Antibody variants against a Bacillus anaerobic benzoate catabolism transcriptional regulator

The surface covered by this antibody Fv is formed by two helical stretches and an adjoining loop of the target, an anaerobic benzoate catabolism transcriptional regulator from Bacillus. It mixes hydrophobic side chains with many acidic ones. All structures and binding effects described here are computed, not measured.

Target sequence: MASKEFGLYIKILREEKGFHSQRALSSKIGVSNATIARIERGETSASYETLCKMADVFSIDYRDLVDKQDSFEEPKEMTLHEKLKMLNEGQLRKINQLLDELLKGK

Starting Fv: VH: EVQLLESGGGLVQPGGSLRLSCAASGFTVERAEMSWVRQAPGKGLEWVSSISLGGDDTYYADSVKGRFTISRDNSKNTLYLQMNSLRAEDTAVYYCARMGTTEISPRRDQPVWGQGTTVTVSS VL: QAVLTQPASLSASPGASASLTCTLRSGISVGSRHIYWYQQKPGSPPQYLLKYKSESRKQQGSGVPSRFSGSKDASANAGILLISGLQSEDEADYYCMIRRRKRLVFGGGTKLTVL

The two are predicted to dock like this:
């Protein structure tokens, strides 16, 4: 899941490395300016390829960027709906029986 | 040398208020993810509140929402926890922690804890 | 159900190994997360020991002896702190922690006794 904290980290790092605009970075690594803007605002995660390209132009180890993104971004947790889609018919029957019992206790 | 020094703890009556301070040295609070974690006597660690890198977002445990406010003063390099409407269950040692910073490489970035300040809420 | 569950206590002999578990609640996978570990001695603040996600994604805390290591048991949905060559100073409380939903979540702690 995308992170505002990682986005801020990237903005600070970009400025420290002499890329004083998002377009300066996006032009150098060959991605859209909108991609850099969304990453910095925490609206989207940077892809592995984008992190590698950033690390290359920043002259740093790409694993530092991957580790930093990983430290701020959490694994997406499944919704109830998504969890139910993963169950087989026997498991769904058990869940439905439990729901019936809970609804009787209102 | 990185240090976190908490202060402002004390004895207070239920319903009272206290403001805890955490003076940081060796790094910039503005560029750090900072947290308050508490420990009631004989109990485990409980997360209380965090403030994000840059300070735009704050987060609170459900048990303190609406009563506690985390803040910082970048000019004093200090983190605060304003505690209002205190209850007996808020009695604890309160720790300040730095959970991350942009000032060092991720491989060297590790959690740092203060020494704690004691808050006692009692009639 | 608690998000993180740790056994309340564990005993082991000097020189032996202790395996401290931190079990995540059903629905929260251990495999995709860093598990943080802290040691706390009476009257002292917690001290960071290490974090572990995988062998390629781990960090030993500064000054923490190599006899402390992290691992995971995926079938048990648990993080593991292994302490080998136990010494009397390893007697302490041990807490696991994860980051979840912009919050920090601690386990209840395990009191390790070295007999």
């Amino acid at each position: 899941m995308a992170s505002k904290e990682f986005g801020l980290y990237i903005k600070i790092l970009r400025e420290e490395k002499g890329f004083h605009s998002q377009r300066a970075l996006s032009s150098k690594i060959g991605v859209s300016n909108a991609t850099i803007a969304r990453i910095e605002r925490g609206e989207t995660s940077a892809s592995y390829e984008t992190l590698c390209k950033m690390a290359d132009v920043f002259s740093i180890d790409y694993r530092d960027l991957v580790d930093k993104q990983d430290s701020f971004e959490e694994p997406k947790e499944m919704t109830l709906h998504e969890k139910l889609k993963m169950l087989n018919e026997g498991q769904l029957r058990k869940i439905n029986q439990l729901l019936d019992e809970l609804l009787k206790g209102k | 040398e990185v240090q976190l020094l908490e202060s402002g703890g004390g004895l207070v009556q239920p319903g009272g208020s206290l403001r805890l301070s955490c003076a940081a040295s060796g790094f910039t609070v503005e560029r750090a993810e900072m947290s308050w974690v508490r420990q009631a006597p004989g109990k485990g660690l409980e997360w209380v509140s965090s403030i994000s890198l840059g300070g735009d977002d704050t987060y609170y445990a459900d048990s303190v929402k609406g009563r506690f406010t985390i803040s910082r003063d970048n000019s004093k390099n200090t983190l605060y926890l304003q505690m209002n409407s205190l209850r007996a269950e808020d009695t604890a040692v309160y720790y300040c922690a730095r959970m991350g910073t942009t000032e060092i490489s991720p491989r060297r970035d590790q959690p740092v804890w203060g020494q704690g300040t004691t808050v006692t809420v009692s009639s | 159900q608690a998000v993180l569950t740790q056994p309340a206590s564990l005993s082991a002999s000097p020189g032996a190994s202790a395996s401290l578990t931190c079990t995540l609640r059903s629905g929260i996978s251990v495999g995709s997360r860093h598990i943080y570990w802290y040691q706390q001695k009476p009257g002292s603040p917690p001290q960071y020991l290490l974090k572990y996600k995988s062998e390629s994604r781990k960090q030993q805390g500064s000054g923490v002896p190599s006899r402390f290591s992290g691992s995971k048991d995926a079938s048990a949905n648990a993080g593991i702190l292994l302490i080998s060559g136990l010494q009397s100073e390893d007697e302490a409380d041990y807490y696991c922690m994860i980051r979840r939903r912009k919050r920090l979540v601690f386990g209840g702690g395990t009191k390790l006794t070295v007999l």

Residues are numbered sequentially along each chain. Antibody residues are marked heavy or light, and all others belong to the target. Each design is compared with its parent, the best design up to that point.

The first design changes L to K at heavy position 53 and G to I at light position 27. Heavy L53, in CDR-H2, rests against E5 and F72, while light G27 grazes K83. Predicted affinity is much lower, and the starting Fv remains the parent. No reliable bound structure emerges. A charge may be a poor substitute for leucine against F72, although the two mutations are not separated.

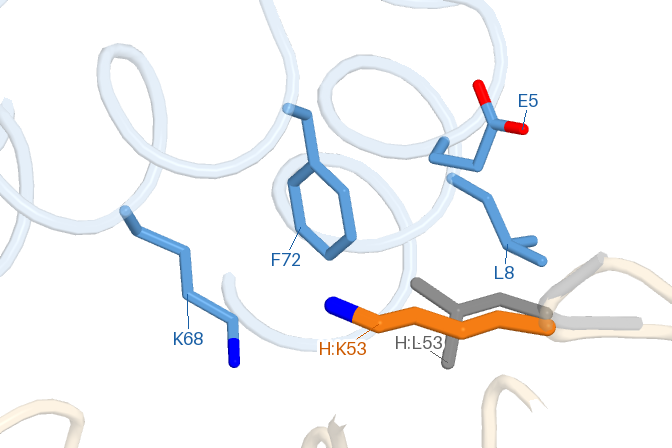
L to K at heavy position 53, overlaid on the parent's pose near E5, L8, K68 and F72, with the old side chain gray, the new one orange and target residues blue. Here and below, any dashes link polar atoms that lie close in one sampled model; only those that persist from model to model count as bonds in the text.

G to D at heavy position 55 is paired with S to T at light position 32. The glycine has no steady contact, and the serine lies against P75. The modelled interaction gets stronger, making this design the parent. Heavy D55 forms a salt bridge with K4, a plausible source of the gain, while light T32 stays on P75. Elsewhere, heavy E103 gains a backbone hydrogen bond to K68, and heavy R107 loses its salt bridge with D64.

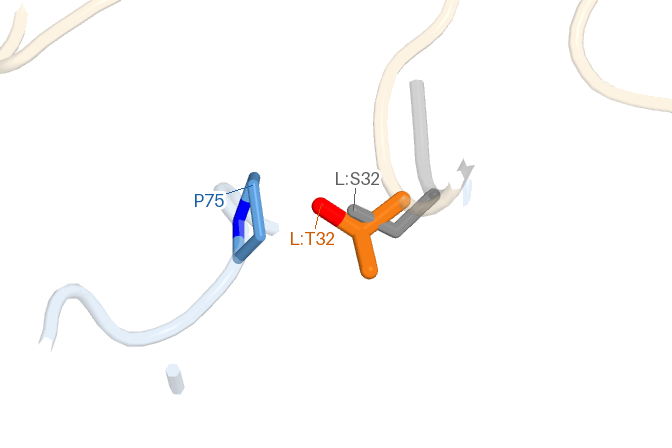
S to T at light position 32, beside P75.

Heavy position 52, which only brushes E5, changes from S to D. Computed binding is about the same, and the parent is kept. The aspartate sits near the like charge of E5, apparently at little net cost.

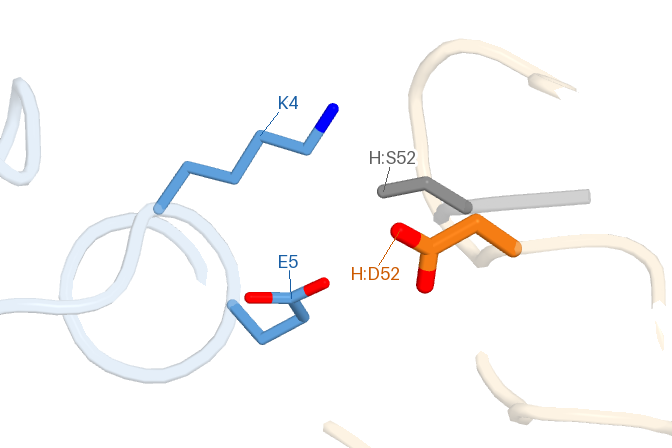
S to D at heavy position 52, with K4 and E5.

L to H at heavy position 53 replaces the leucine lying against E5 and F72. Computed binding goes down sharply, so the leucine stays. The complex cannot be modelled with confidence, but a polar ring probably suits this site less well than an aliphatic side chain.

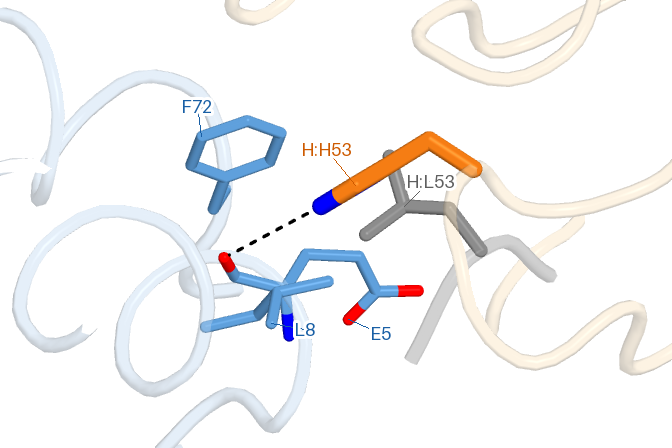
L to H at heavy position 53, with E5, L8 and F72.

The next design combines T to W at heavy position 101 with K to N at light position 51. The threonine makes a backbone hydrogen bond to K68, and the framework lysine just reaches S71. Predicted affinity is lower, and neither mutation is kept. Heavy W101 preserves the bond, while light N51 has no steady contact. Either added bulk or the loss of positive charge near an acidic surface could be responsible.

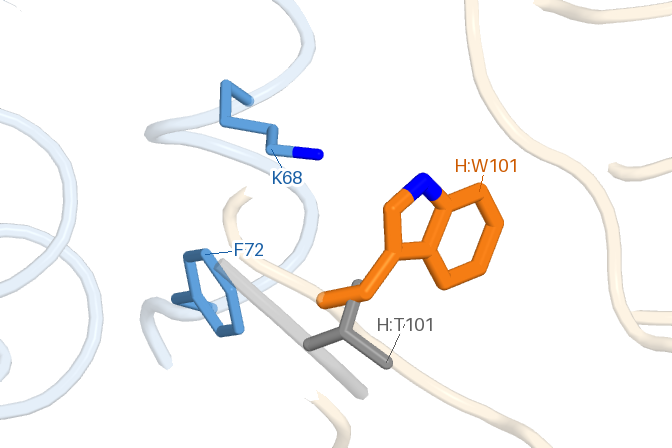
T to W at heavy position 101, with K68 and F72.

In CDR-L2, R to K at light position 57 alters a residue resting on V66. The modelled interaction is essentially unchanged, and the parent stands. The lysine lies against D70 instead and conserves the charge, which may be why it is tolerated.

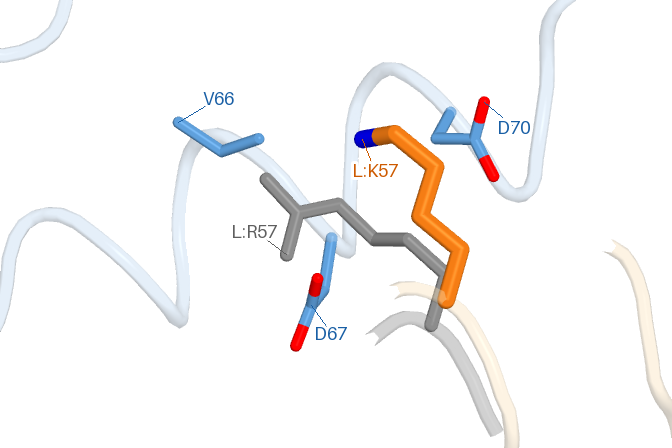
R to K at light position 57, with V66, D67 and D70.

R to H at light position 100 replaces a CDR-L3 arginine that lies along E77 and forms a salt bridge with it. Predicted affinity is far lower, and the mutation is dropped. The histidine merely grazes E74, and light R33 also loses its bridge to E77. A shorter, mostly neutral side chain seems unable to sustain this cluster of charges.

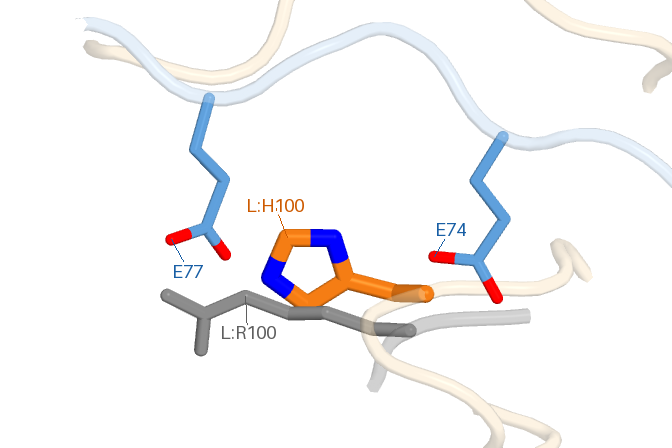
R to H at light position 100, with E74 and E77.

Heavy position 31, which sits against I12 in the parent, goes from R to L. Computed binding holds level, and the arginine is retained. Leucine covers I12 too, suggesting that either side chain supplies enough nonpolar surface.

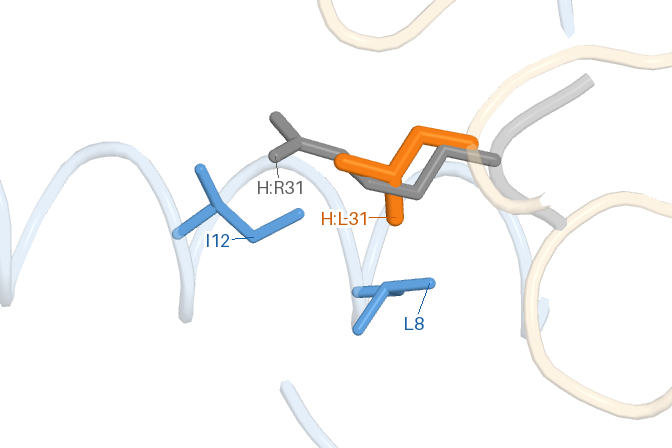
R to L at heavy position 31, with L8 and I12.

D to T at heavy position 109 replaces the salt-bridge partner of K68. There is little change in predicted affinity, and the parent stays. The threonine hydrogen bonds to K68, and neighboring CDR-H3 contacts shift, with heavy T102 trading I12 for F72 and heavy I104 meeting I12. These adjustments may offset the lost charge pair.

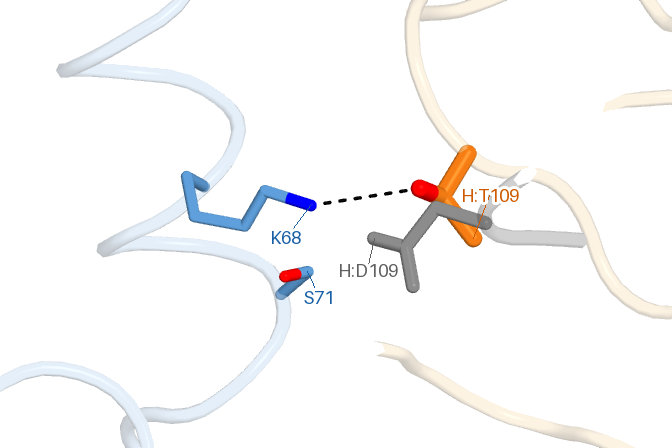
D to T at heavy position 109, with K68 and S71.

Another design changes S to T at heavy position 52, where the serine has marginal contact with E5. The modelled interaction gets weaker, so serine remains. The threonine presses against E5, while heavy E103 loses its backbone bond to K68 and heavy R107 regains its bridge to D64. Branching next to the backbone may be awkward here, but these mixed changes give no clear explanation.

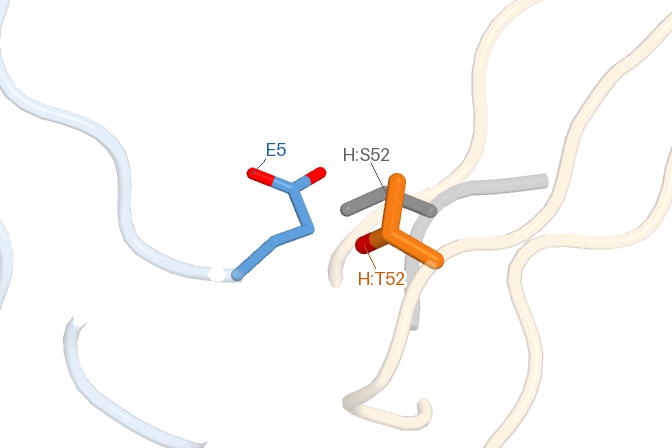
S to T at heavy position 52, beside E5.

G to R at heavy position 100 adds a long side chain where CDR-H3 only skims F72. Computed binding goes up, and this design becomes the parent. The arginine lies against F72 and hydrogen bonds to its backbone. This closer engagement apparently outweighs the loss of a salt bridge between light K102 and E5.

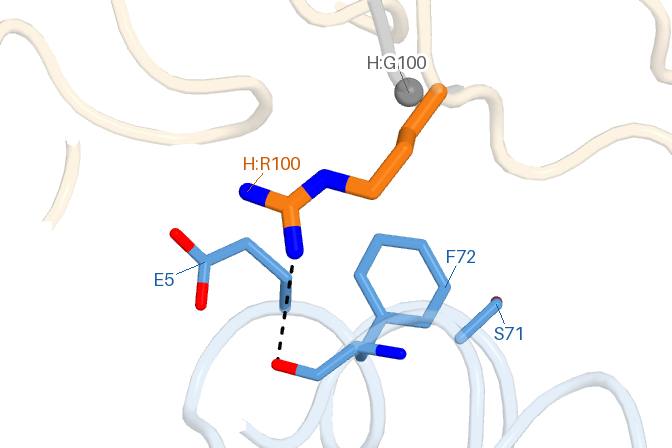
G to R at heavy position 100, with E5, S71 and F72.

S to Y at heavy position 52 comes together with R to A at light position 99. The serine lightly touches E5, and the arginine brushes S71 and E74. The modelled interaction gets much weaker, and both mutations are discarded. The new residues make only glancing contacts, but heavy L53 leaves F72, heavy R100 loses its bond to that residue, and heavy E33 and heavy D57 approach the like charge of E5. The bulky tyrosine may displace the heavy loops, and the lost arginine may also contribute.

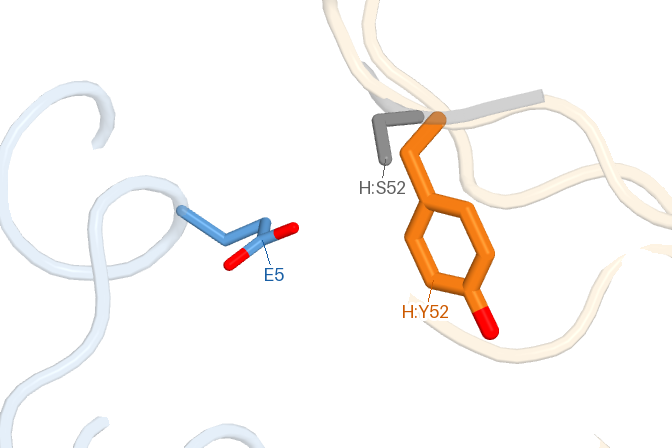
S to Y at heavy position 52, beside E5.

L to Y at heavy position 53 is combined with D to E at heavy position 109. In the parent, the leucine contacts E5, L8 and F72, and the aspartate pairs with K68. Computed binding goes down, leaving the parent in place. Both new residues keep those partners, and the tyrosine adds a hydrogen bond to the E5 backbone, but heavy R100 loses its bond to F72. The larger ring may fit less well, though neither mutation is tested alone.

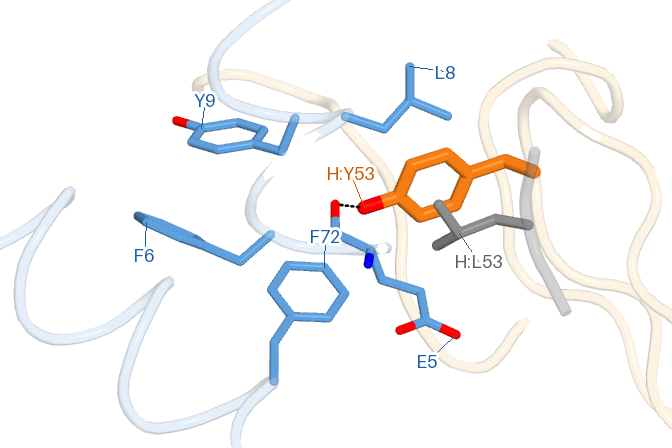
L to Y at heavy position 53, with E5, F6, L8, Y9 and F72.

R to K at light position 101 changes a residue with a backbone hydrogen bond to E74 and a salt bridge to E77. Predicted affinity is similar, and the arginine is kept. The lysine retains only the backbone bond, so this particular bridge appears dispensable.

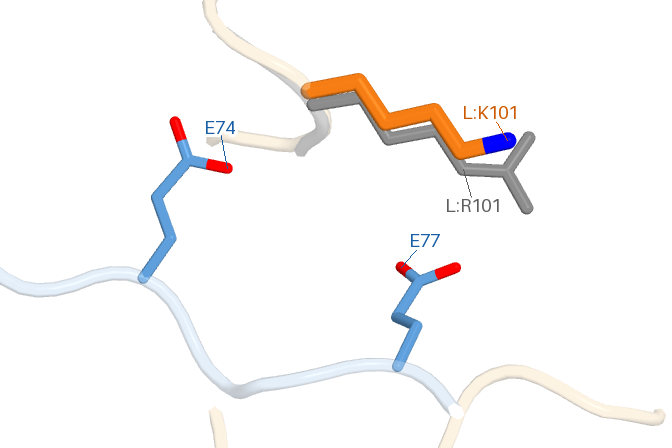
R to K at light position 101, with E74 and E77.

T to S at light position 32 restores the starting residue where threonine rests on P75. The modelled interaction hardly changes, and threonine is carried on. Serine makes the same contact, which suggests that heavy D55 supplies the gain in the earlier paired design.

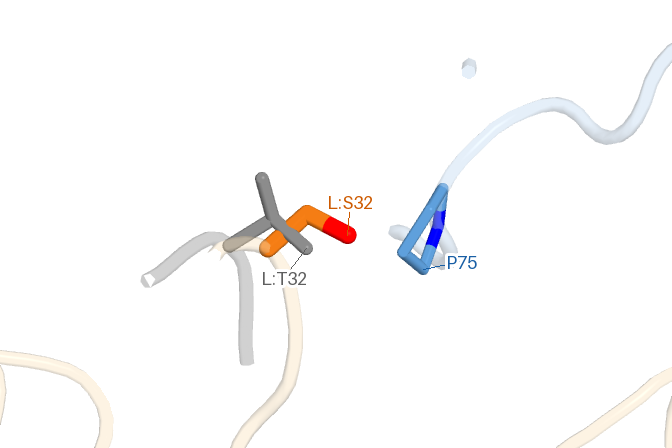
T to S at light position 32, beside P75.

Light position 99, in glancing contact with S71 and E74, changes from R to K. Predicted affinity is lower, so the parent is retained. The lysine grazes only E74, and light K102 regains its bridge to E5. Charge is conserved, and these contacts do not explain the loss.

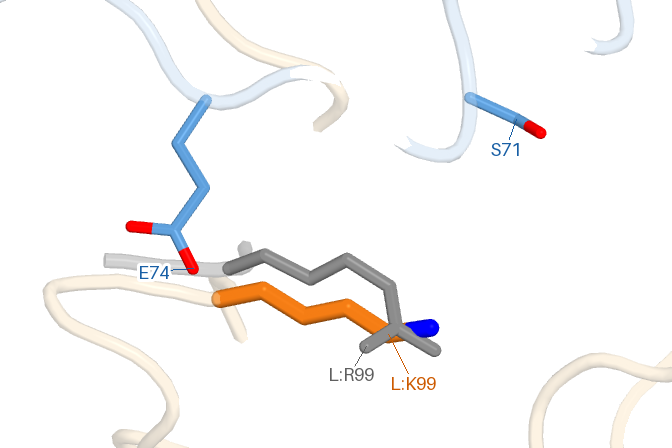
R to K at light position 99, with S71 and E74.

H to I at light position 34 replaces a CDR-L1 histidine that lies against D70 and hydrogen bonds to it. Predicted affinity is higher, and the mutation is adopted. Isoleucine stays against D70 without the hydrogen bond, and heavy R100 loses its bond to the F72 backbone. Shape may matter more than polarity here, although the contacts alone do not account for the gain.

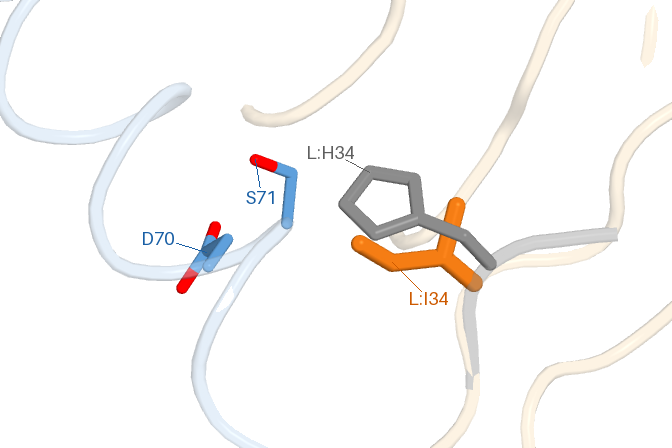
H to I at light position 34, with D70 and S71.

The best design overall carries G to D at heavy position 55, G to R at heavy position 100, S to T at light position 32 and H to I at light position 34. Its predicted affinity is far higher than that of the starting Fv, and its interface is modelled with confidence.

Final Fv: VH: EVQLLESGGGLVQPGGSLRLSCAASGFTVERAEMSWVRQAPGKGLEWVSSISLGDDDTYYADSVKGRFTISRDNSKNTLYLQMNSLRAEDTAVYYCARMRTTEISPRRDQPVWGQGTTVTVSS VL: QAVLTQPASLSASPGASASLTCTLRSGISVGTRIIYWYQQKPGSPPQYLLKYKSESRKQQGSGVPSRFSGSKDASANAGILLISGLQSEDEADYYCMIRRRKRLVFGGGTKLTVL

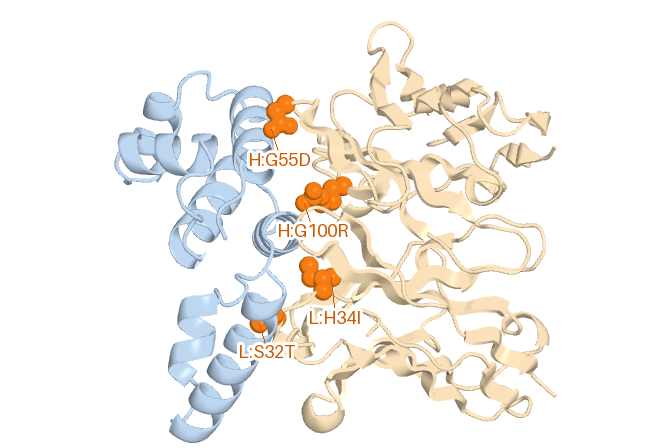
The whole final complex, with the target pale blue, the antibody pale orange and side chains that differ from the start as orange spheres.

Against this target, the predictions favor close packing around F72 and positive charge facing the acidic stretch from D67 to E77. F72 is best served by leucine at heavy position 53 and arginine at heavy position 100, which in the final model also hydrogen bonds to the S71 backbone. Heavy T102 and heavy I104 extend the packing over Y9, I12 and L13. Light R33 and light R100 pair with E77, while light K51, light K53 and light R57 meet D67 or D70. Isoleucine is preferred to histidine at light position 34, and aspartate at heavy position 55 probably helps.

Computed binding tolerates the single substitutions tried at heavy positions 31 and 109 and light positions 32, 57 and 101. The predictions disfavor histidine at heavy position 53 or light position 100, threonine at heavy position 52, and even a conservative lysine in place of light R99. On the less certain evidence of paired mutations, they also argue against lysine or tyrosine at heavy position 53 and a large ring at heavy position 52.